Q: The target is a universal stress protein from Desulfocurvibacter africanus: MKILAAIDQSTYAEKVLAKAIDLAKREEVELTILSVVEPNFADAAEIGAQQVIFEQFRKNAENLVNQAQQKAKNQGVAAKTLVLEGTSVASRIVQHAEQHGVDLIIMGHKGRSAIERFLVGSVASRVVAYAPCSVLVVR

The starting nanobody, numbered sequentially along its chain, is: EVQLVESGGGQVETGGSLRLSCQASGSTFSLYNMAWFRQRPGKEREFVATININGDAITYGSSVKGRFTISRDNAKSTVYLQMNSLKPEDTAVYYCYAVNYGGSSWGQGTQVTVSS

Here is the predicted structure of the unmutated complex.
Amino acid sequence: MKILAAIDQSTYAEKVLAKAIDLAKREEVELTILSVVEPNFADAAEIGAQQVIFEQFRKNAENLVNQAQQKAKNQGVAAKTLVLEGTSVASRIVQHAEQHGVDLIIMGHKGRSAIERFLVGSVASRVVAYAPCSVLVVR
Amino acid sequence: EVQLVESGGGQVETGGSLRLSCQASGSTFSLYNMAWFRQRPGKEREFVATININGDAITYGSSVKGRFTISRDNAKSTVYLQMNSLKPEDTAVYYCYAVNYGGSSWGQGTQVTVSS
């Protein structure tokens, strides 16, 4: 069973990881921890700094998935880590799941720019709509 | 929204040192990547240095590498620029810059003048 846990720099990352670890303890699971980096830094582009600023966001995402992997390892769960780039976070998640035969996507219902009034954020809504597999949205 | 106030600018002789500070308020500083930019007389604003949220990814502009050091103290909501071996070419207004996925903010700038 292939599980893709999609996380970002939000309060839901820990909840997503905890659910993925719990499922991986109960079954034989190939777990991948994914974060997607958006290259949307328009004012940085205007001053010629888009690349250096983007690399900071990429490093943050690498730290995030590596820390999540270590947390999983401390609980006896082996996980792969992956950082991808995309102008559409949802599309990149769906595309990766399709290309790698992912059986389950686990993600938060809101992300790093979530509005608390909404039940499901725009990334989660789009992944649910277009995913090639089951999606578990963690509240 | 994060507000940024730079300090520590002034006049110094060639070969001297200055330390710039940028105090953040109004938002959680530890969620922002931080950077310094400068605008030299008659030039466009240019990149000087940047530091990620954890302080473990740092990049310098080629003209300042080896002479300038960026650092941050998340407990004090402050980013620093230690400038050593200053040259007349380093004369500029120095700007603090904060960015995350929610947006970006600029400080008002602090003047550094390096005399011969």

A: However plausible, the structures and binding effects here are all computed, not measured.

Q: Is it correct to say that the A57V mutant outperforms the starting nanobody?

A: Incorrect; it is predicted to bind far worse. In the binder's CDR2, both alanine and valine rest against target K59 and make a backbone hydrogen bond to target Q56, so the contacts don't explain the loss.

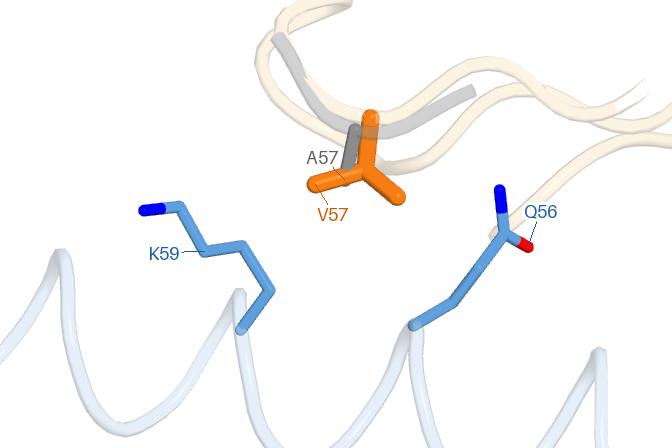
A57V beside target Q56 and K59, with the old side chain gray, the new one orange and target residues blue. In every panel, a dashed line is a polar contact in that particular model; the discussion ignores those that don't recur across predictions.

Q: Does binding survive T50A, I51R and A57L intact?

A: No, predicted binding weakens sharply. Binder T50 and A57 originally meet target Q56 and K59, while I51 only grazes Q56. The mutant cannot be placed reliably, and no single substitution can be blamed.

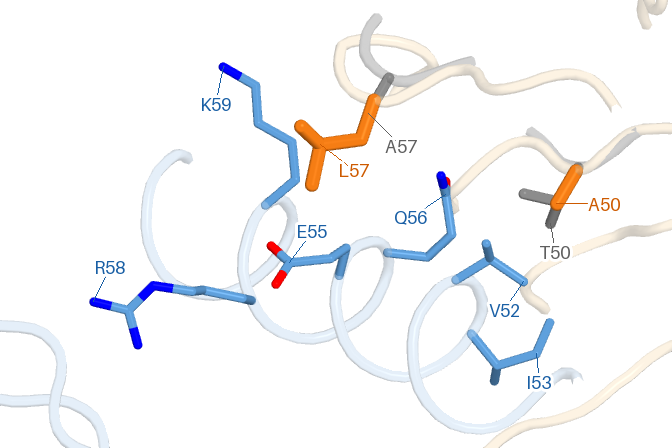
A57L and T50A overlaid on the parent pose, near target V52, Q56 and K59.

Q: Is the interaction likely to be reinforced by A57Y, N100G and Y101D?

A: Yes, it is predicted to strengthen, and this becomes the parent sequence. Binder Y57 loses alanine's backbone hydrogen bond but spreads across target E55, Q56 and K59. In CDR3, D101 gives up tyrosine's contacts with target E38, F41 and F57 and forms a salt bridge with R112. Position 100 only skims target F57 either way. Broader helix coverage and charge pairing may both help, but their contributions cannot be separated.

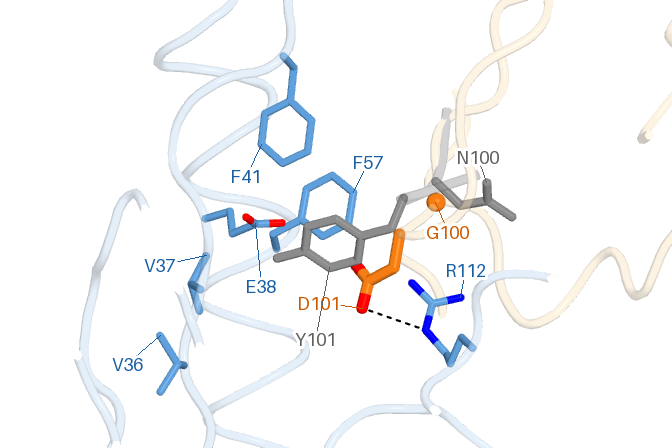
Y101D and N100G near target E38, F41, F57 and R112.

Q: What is the predicted effect of I53L on complex formation?

A: It is predicted to be disfavoured. Leucine keeps the packing and backbone hydrogen bond with target N60 and also reaches target Q9. The added contact brings no net benefit, and the cause of the decline is unclear.

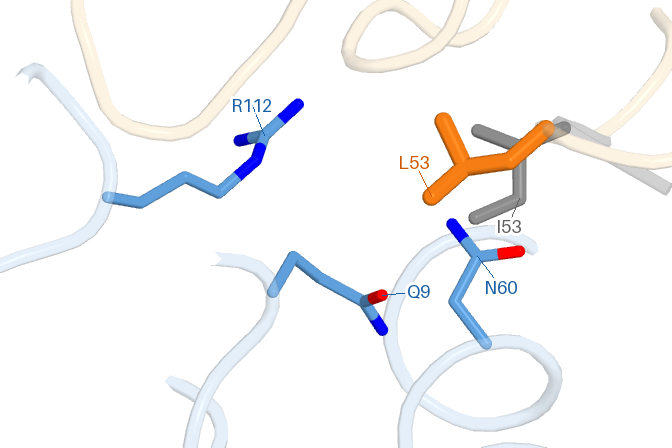
I53L near target Q9, N60 and R112.

Q: N52Y, I53Q and D101E: keep or toss?

A: Toss; modelled binding is much worse, with no dependable pose. In the parent sequence, binder N52 hydrogen-bonds to target Q56 and N60, binder I53 meets N60, and D101 pairs with target R112. Tyrosine may be too bulky for asparagine's role, though the other substitutions could also matter.

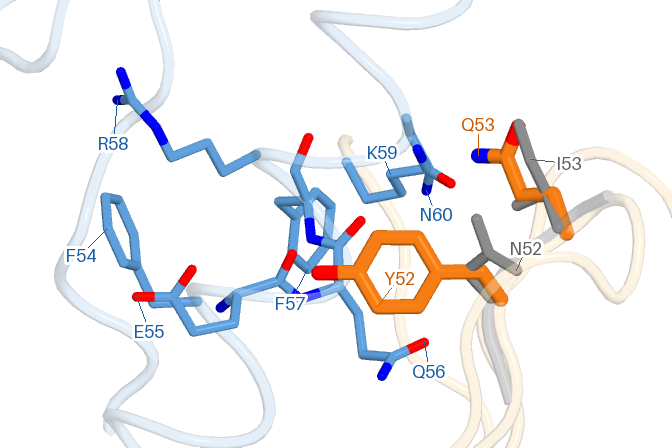
N52Y and I53Q overlaid on the parent pose, near target Q56, F57 and N60.

Q: Does the G102E mutant outperform the parent sequence?

A: No, predicted performance is on par, so G102 stays. Glycine brushes target R112 and S113. Glutamate only brushes R112, forming no salt bridge despite their opposite charges.

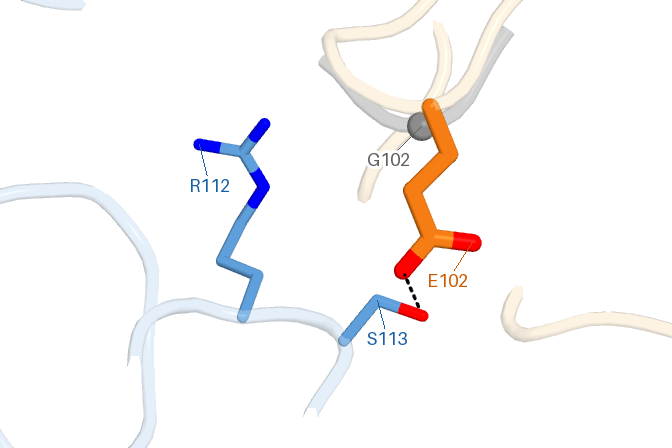
G102E near target R112 and S113.

Q: Does binding survive N33S intact?

A: Yes, it is predicted to hold level, and N33 stays. This CDR1 serine keeps asparagine's hydrogen bond to target N60 and adds one to Q56. Binder N52 loses its own bond to N60, however, so gains and losses may cancel.

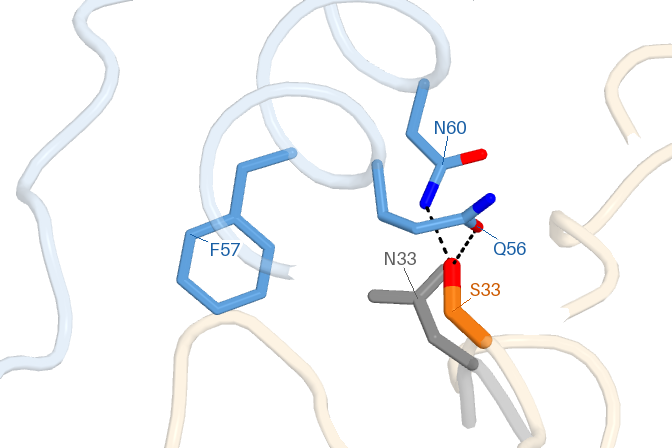
N33S near target Q56, F57 and N60.

Q: Is S104Y likely to reinforce the interaction?

A: No, it is expected to leave it as is, and is not adopted. Binder S104 hydrogen-bonds to target D43, whereas tyrosine lies against that residue, apparently an even trade.

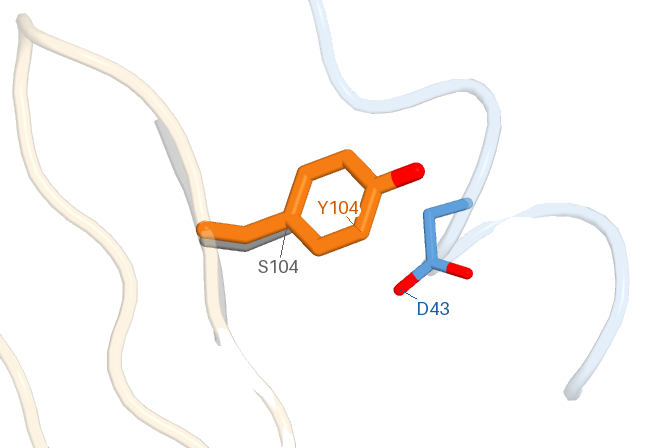
S104Y beside target D43.

Q: Predict the outcome of S104E on complex formation.

A: It is predicted to be favoured, and E104 joins the parent sequence. Where serine bonds only to target D43, glutamate lies against F41 and D43 and hydrogen-bonds to the backbone of A42, D43 and A44. Backbone NH groups at the start of a helix suit a carboxylate, which may outweigh repulsion from D43. Binder Y97 loses its contacts with D43, while binder W106 gains one.

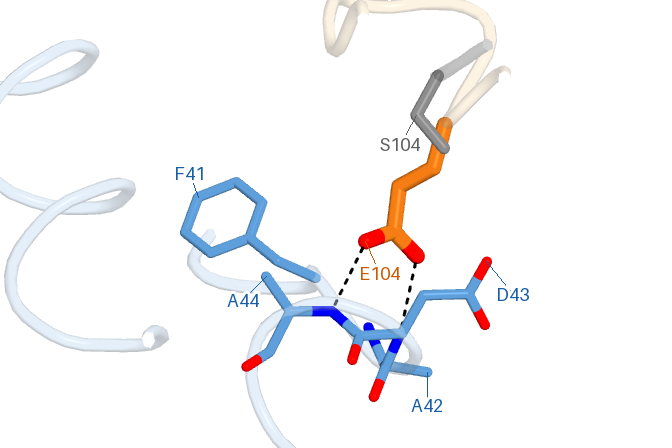
S104E near target F41, A42, D43 and A44.

Q: T50I: keep or toss, binding-wise?

A: Toss; predicted binding falls steeply. Binder T50 sits against target Q56, and with isoleucine the binder has no reliable placement. A larger side chain without a hydroxyl may fit poorly beside that polar residue.

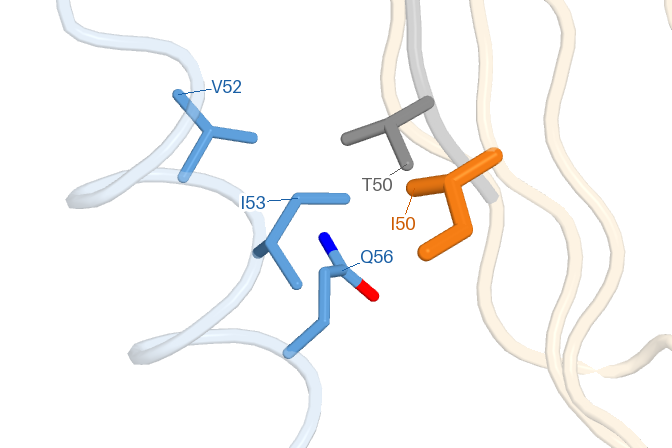
T50I near target V52, I53 and Q56.

Q: Is it correct that the mutant with I51Y, Y57Q and D101G outperforms the parent sequence?

A: Incorrect; it is predicted to underperform badly, and its pose is uncertain. Binder I51 hardly meets the target, and D101 no longer has a steady contact in this parent sequence. Removing the Y57 ring from target E55, Q56 and K59 is a plausible cause, though tyrosine at 51 could also disturb the fold.

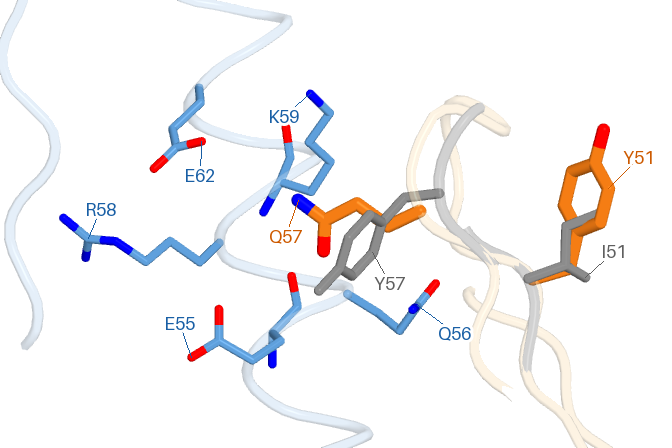
Y57Q and I51Y overlaid on the parent pose, near target E55, Q56 and K59.

Q: Does binding survive L31M, Y57L and E104A intact?

A: No, it weakens in the prediction. Binder M31 engages target Q9 more than leucine does, and L57 touches the same residues as tyrosine. A104 loses the backbone bonds to target A42, D43 and A44, making it the likeliest cause, though it isn't isolated.

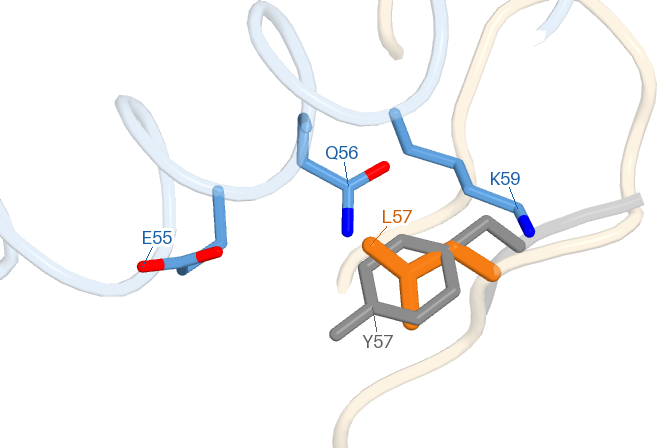
Y57L near target E55, Q56 and K59.

Q: Are L31S, D56A and Y57D likely to reinforce the interaction?

A: No, they are predicted to undermine it severely, leaving no trustworthy pose. Binder L31 only skims target Q9, but alanine cannot replace D56's hydrogen bond to target N63. Aspartate at 57 also removes the ring and might repel target E55.

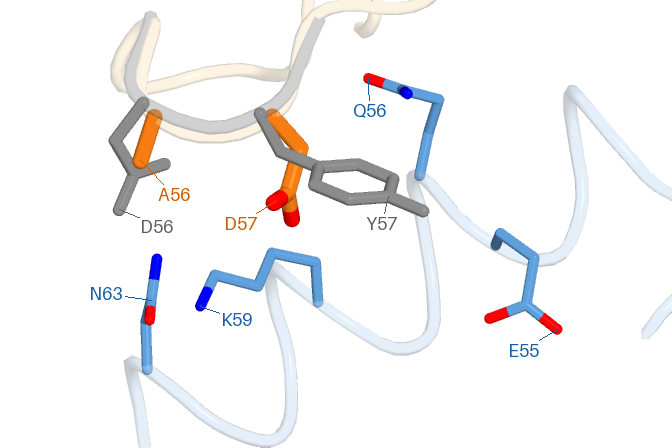
Y57D and D56A overlaid on the parent pose, near target E55, Q56, K59 and N63.

Q: What should I51A do to complex formation?

A: It is predicted to leave it unaffected, so I51 stays. Both residues scarcely reach target Q56, suggesting that this side chain contributes little directly.

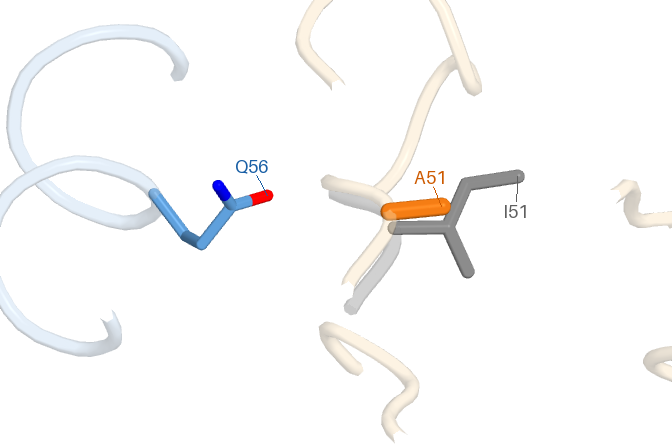
I51A near target Q56.

Q: L31A: keep or toss?

A: Toss; computed binding is far worse, and no clear pose emerges. Binder L31's marginal contact with target Q9 doesn't explain this. Leucine may instead help shape CDR1.

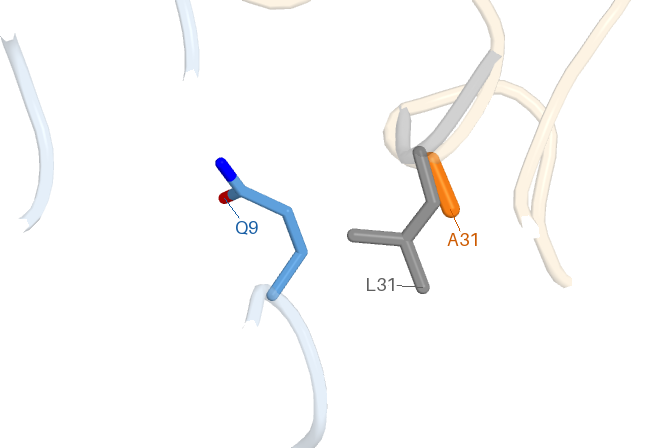
L31A overlaid on the parent pose, near target Q9.

Q: Does combining L31F, T50V and Y57R outperform the parent sequence?

A: No, it is predicted to fall far short, without a settled pose. Valine removes the hydroxyl beside target Q56, arginine replaces the ring with a positive charge near target K59, and phenylalanine adds bulk near target Q9. Any of these could contribute.

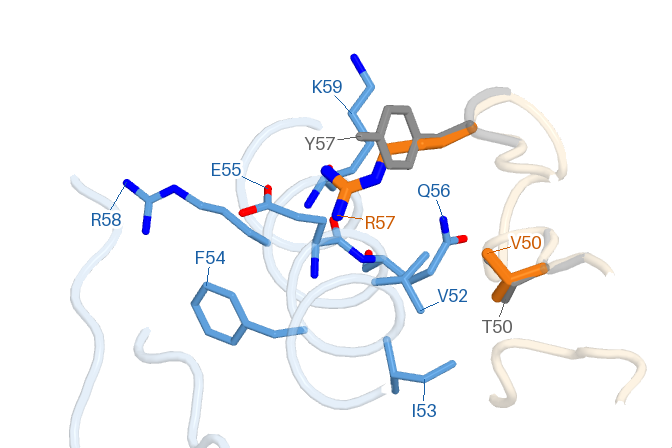
Y57R and T50V overlaid on the parent pose, near target V52, E55, Q56 and K59.

Q: Does binding come through N52Y, I53M and E104S intact?

A: No, it is expected to weaken greatly, and the new contacts are uncertain. The substitutions alter both binder N52 and I53 beside target N60 and remove the glutamate that holds the target backbone. Both mutants containing N52Y fare badly, but neither isolates it.

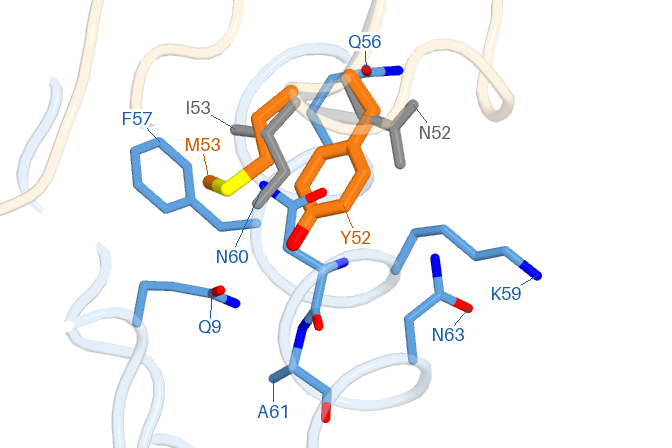
N52Y and I53M overlaid on the parent pose, near target Q9, Q56 and N60.

Q: Is the interaction likely to be reinforced by I53L, N54L and T59A?

A: No, it is predicted to be strongly undermined. Binder L53 gains contact with target Q9 and L54 settles against target N63, but A59 largely loses threonine's contact with target V52. That loss may matter, and I53L is already unfavourable alone in an earlier parent sequence.

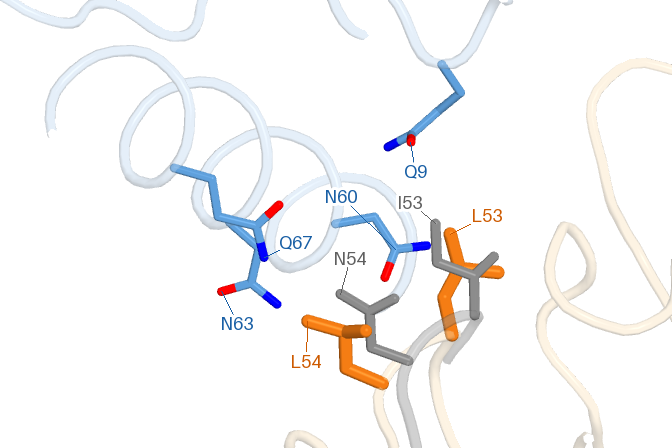
I53L and N54L near target Q9, N60, N63 and Q67.

Q: Which design is best overall?

A: The one carrying A57Y, N100G, Y101D and S104E, which has a confidently modelled interface and is predicted to bind far better than the start: EVQLVESGGGQVETGGSLRLSCQASGSTFSLYNMAWFRQRPGKEREFVATININGDYITYGSSVKGRFTISRDNAKSTVYLQMNSLKPEDTAVYYCYAVGDGGESWGQGTQVTVSS

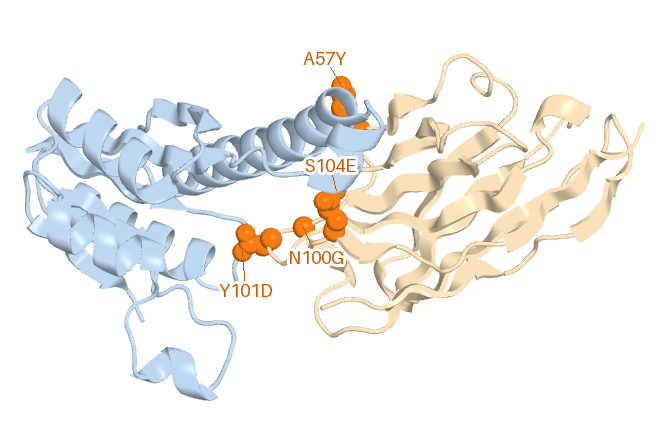
The final complex, with the target pale blue, the binder pale orange and the substituted side chains as orange spheres.

Q: What does this target want from a binder?

A: The predictions favour compact polar residues, binder N33, T50 and N52, around target Q56 and N60. Along the same helix they favour a broad side chain such as binder Y57, with binder D56 bonding to target N63. Binder E104 supplies a carboxylate for the backbone of target A42 to A44, the only gain traced to a single substitution.

Nonpolar contacts complete the modelled interface. Binder F37, F47, Y97, V99 and W106, none of them varied here, cover target F41, I47, A49, V52, I53 and F57, with binder T59 also meeting V52.

In the binder, the predictions argue against isoleucine at 50, leucine at 53 and alanine at 31. Less certainly, because these substitutions come in combinations, they also argue against bulk at 52, charge at 57 and trimming 59 or 104 to alanine.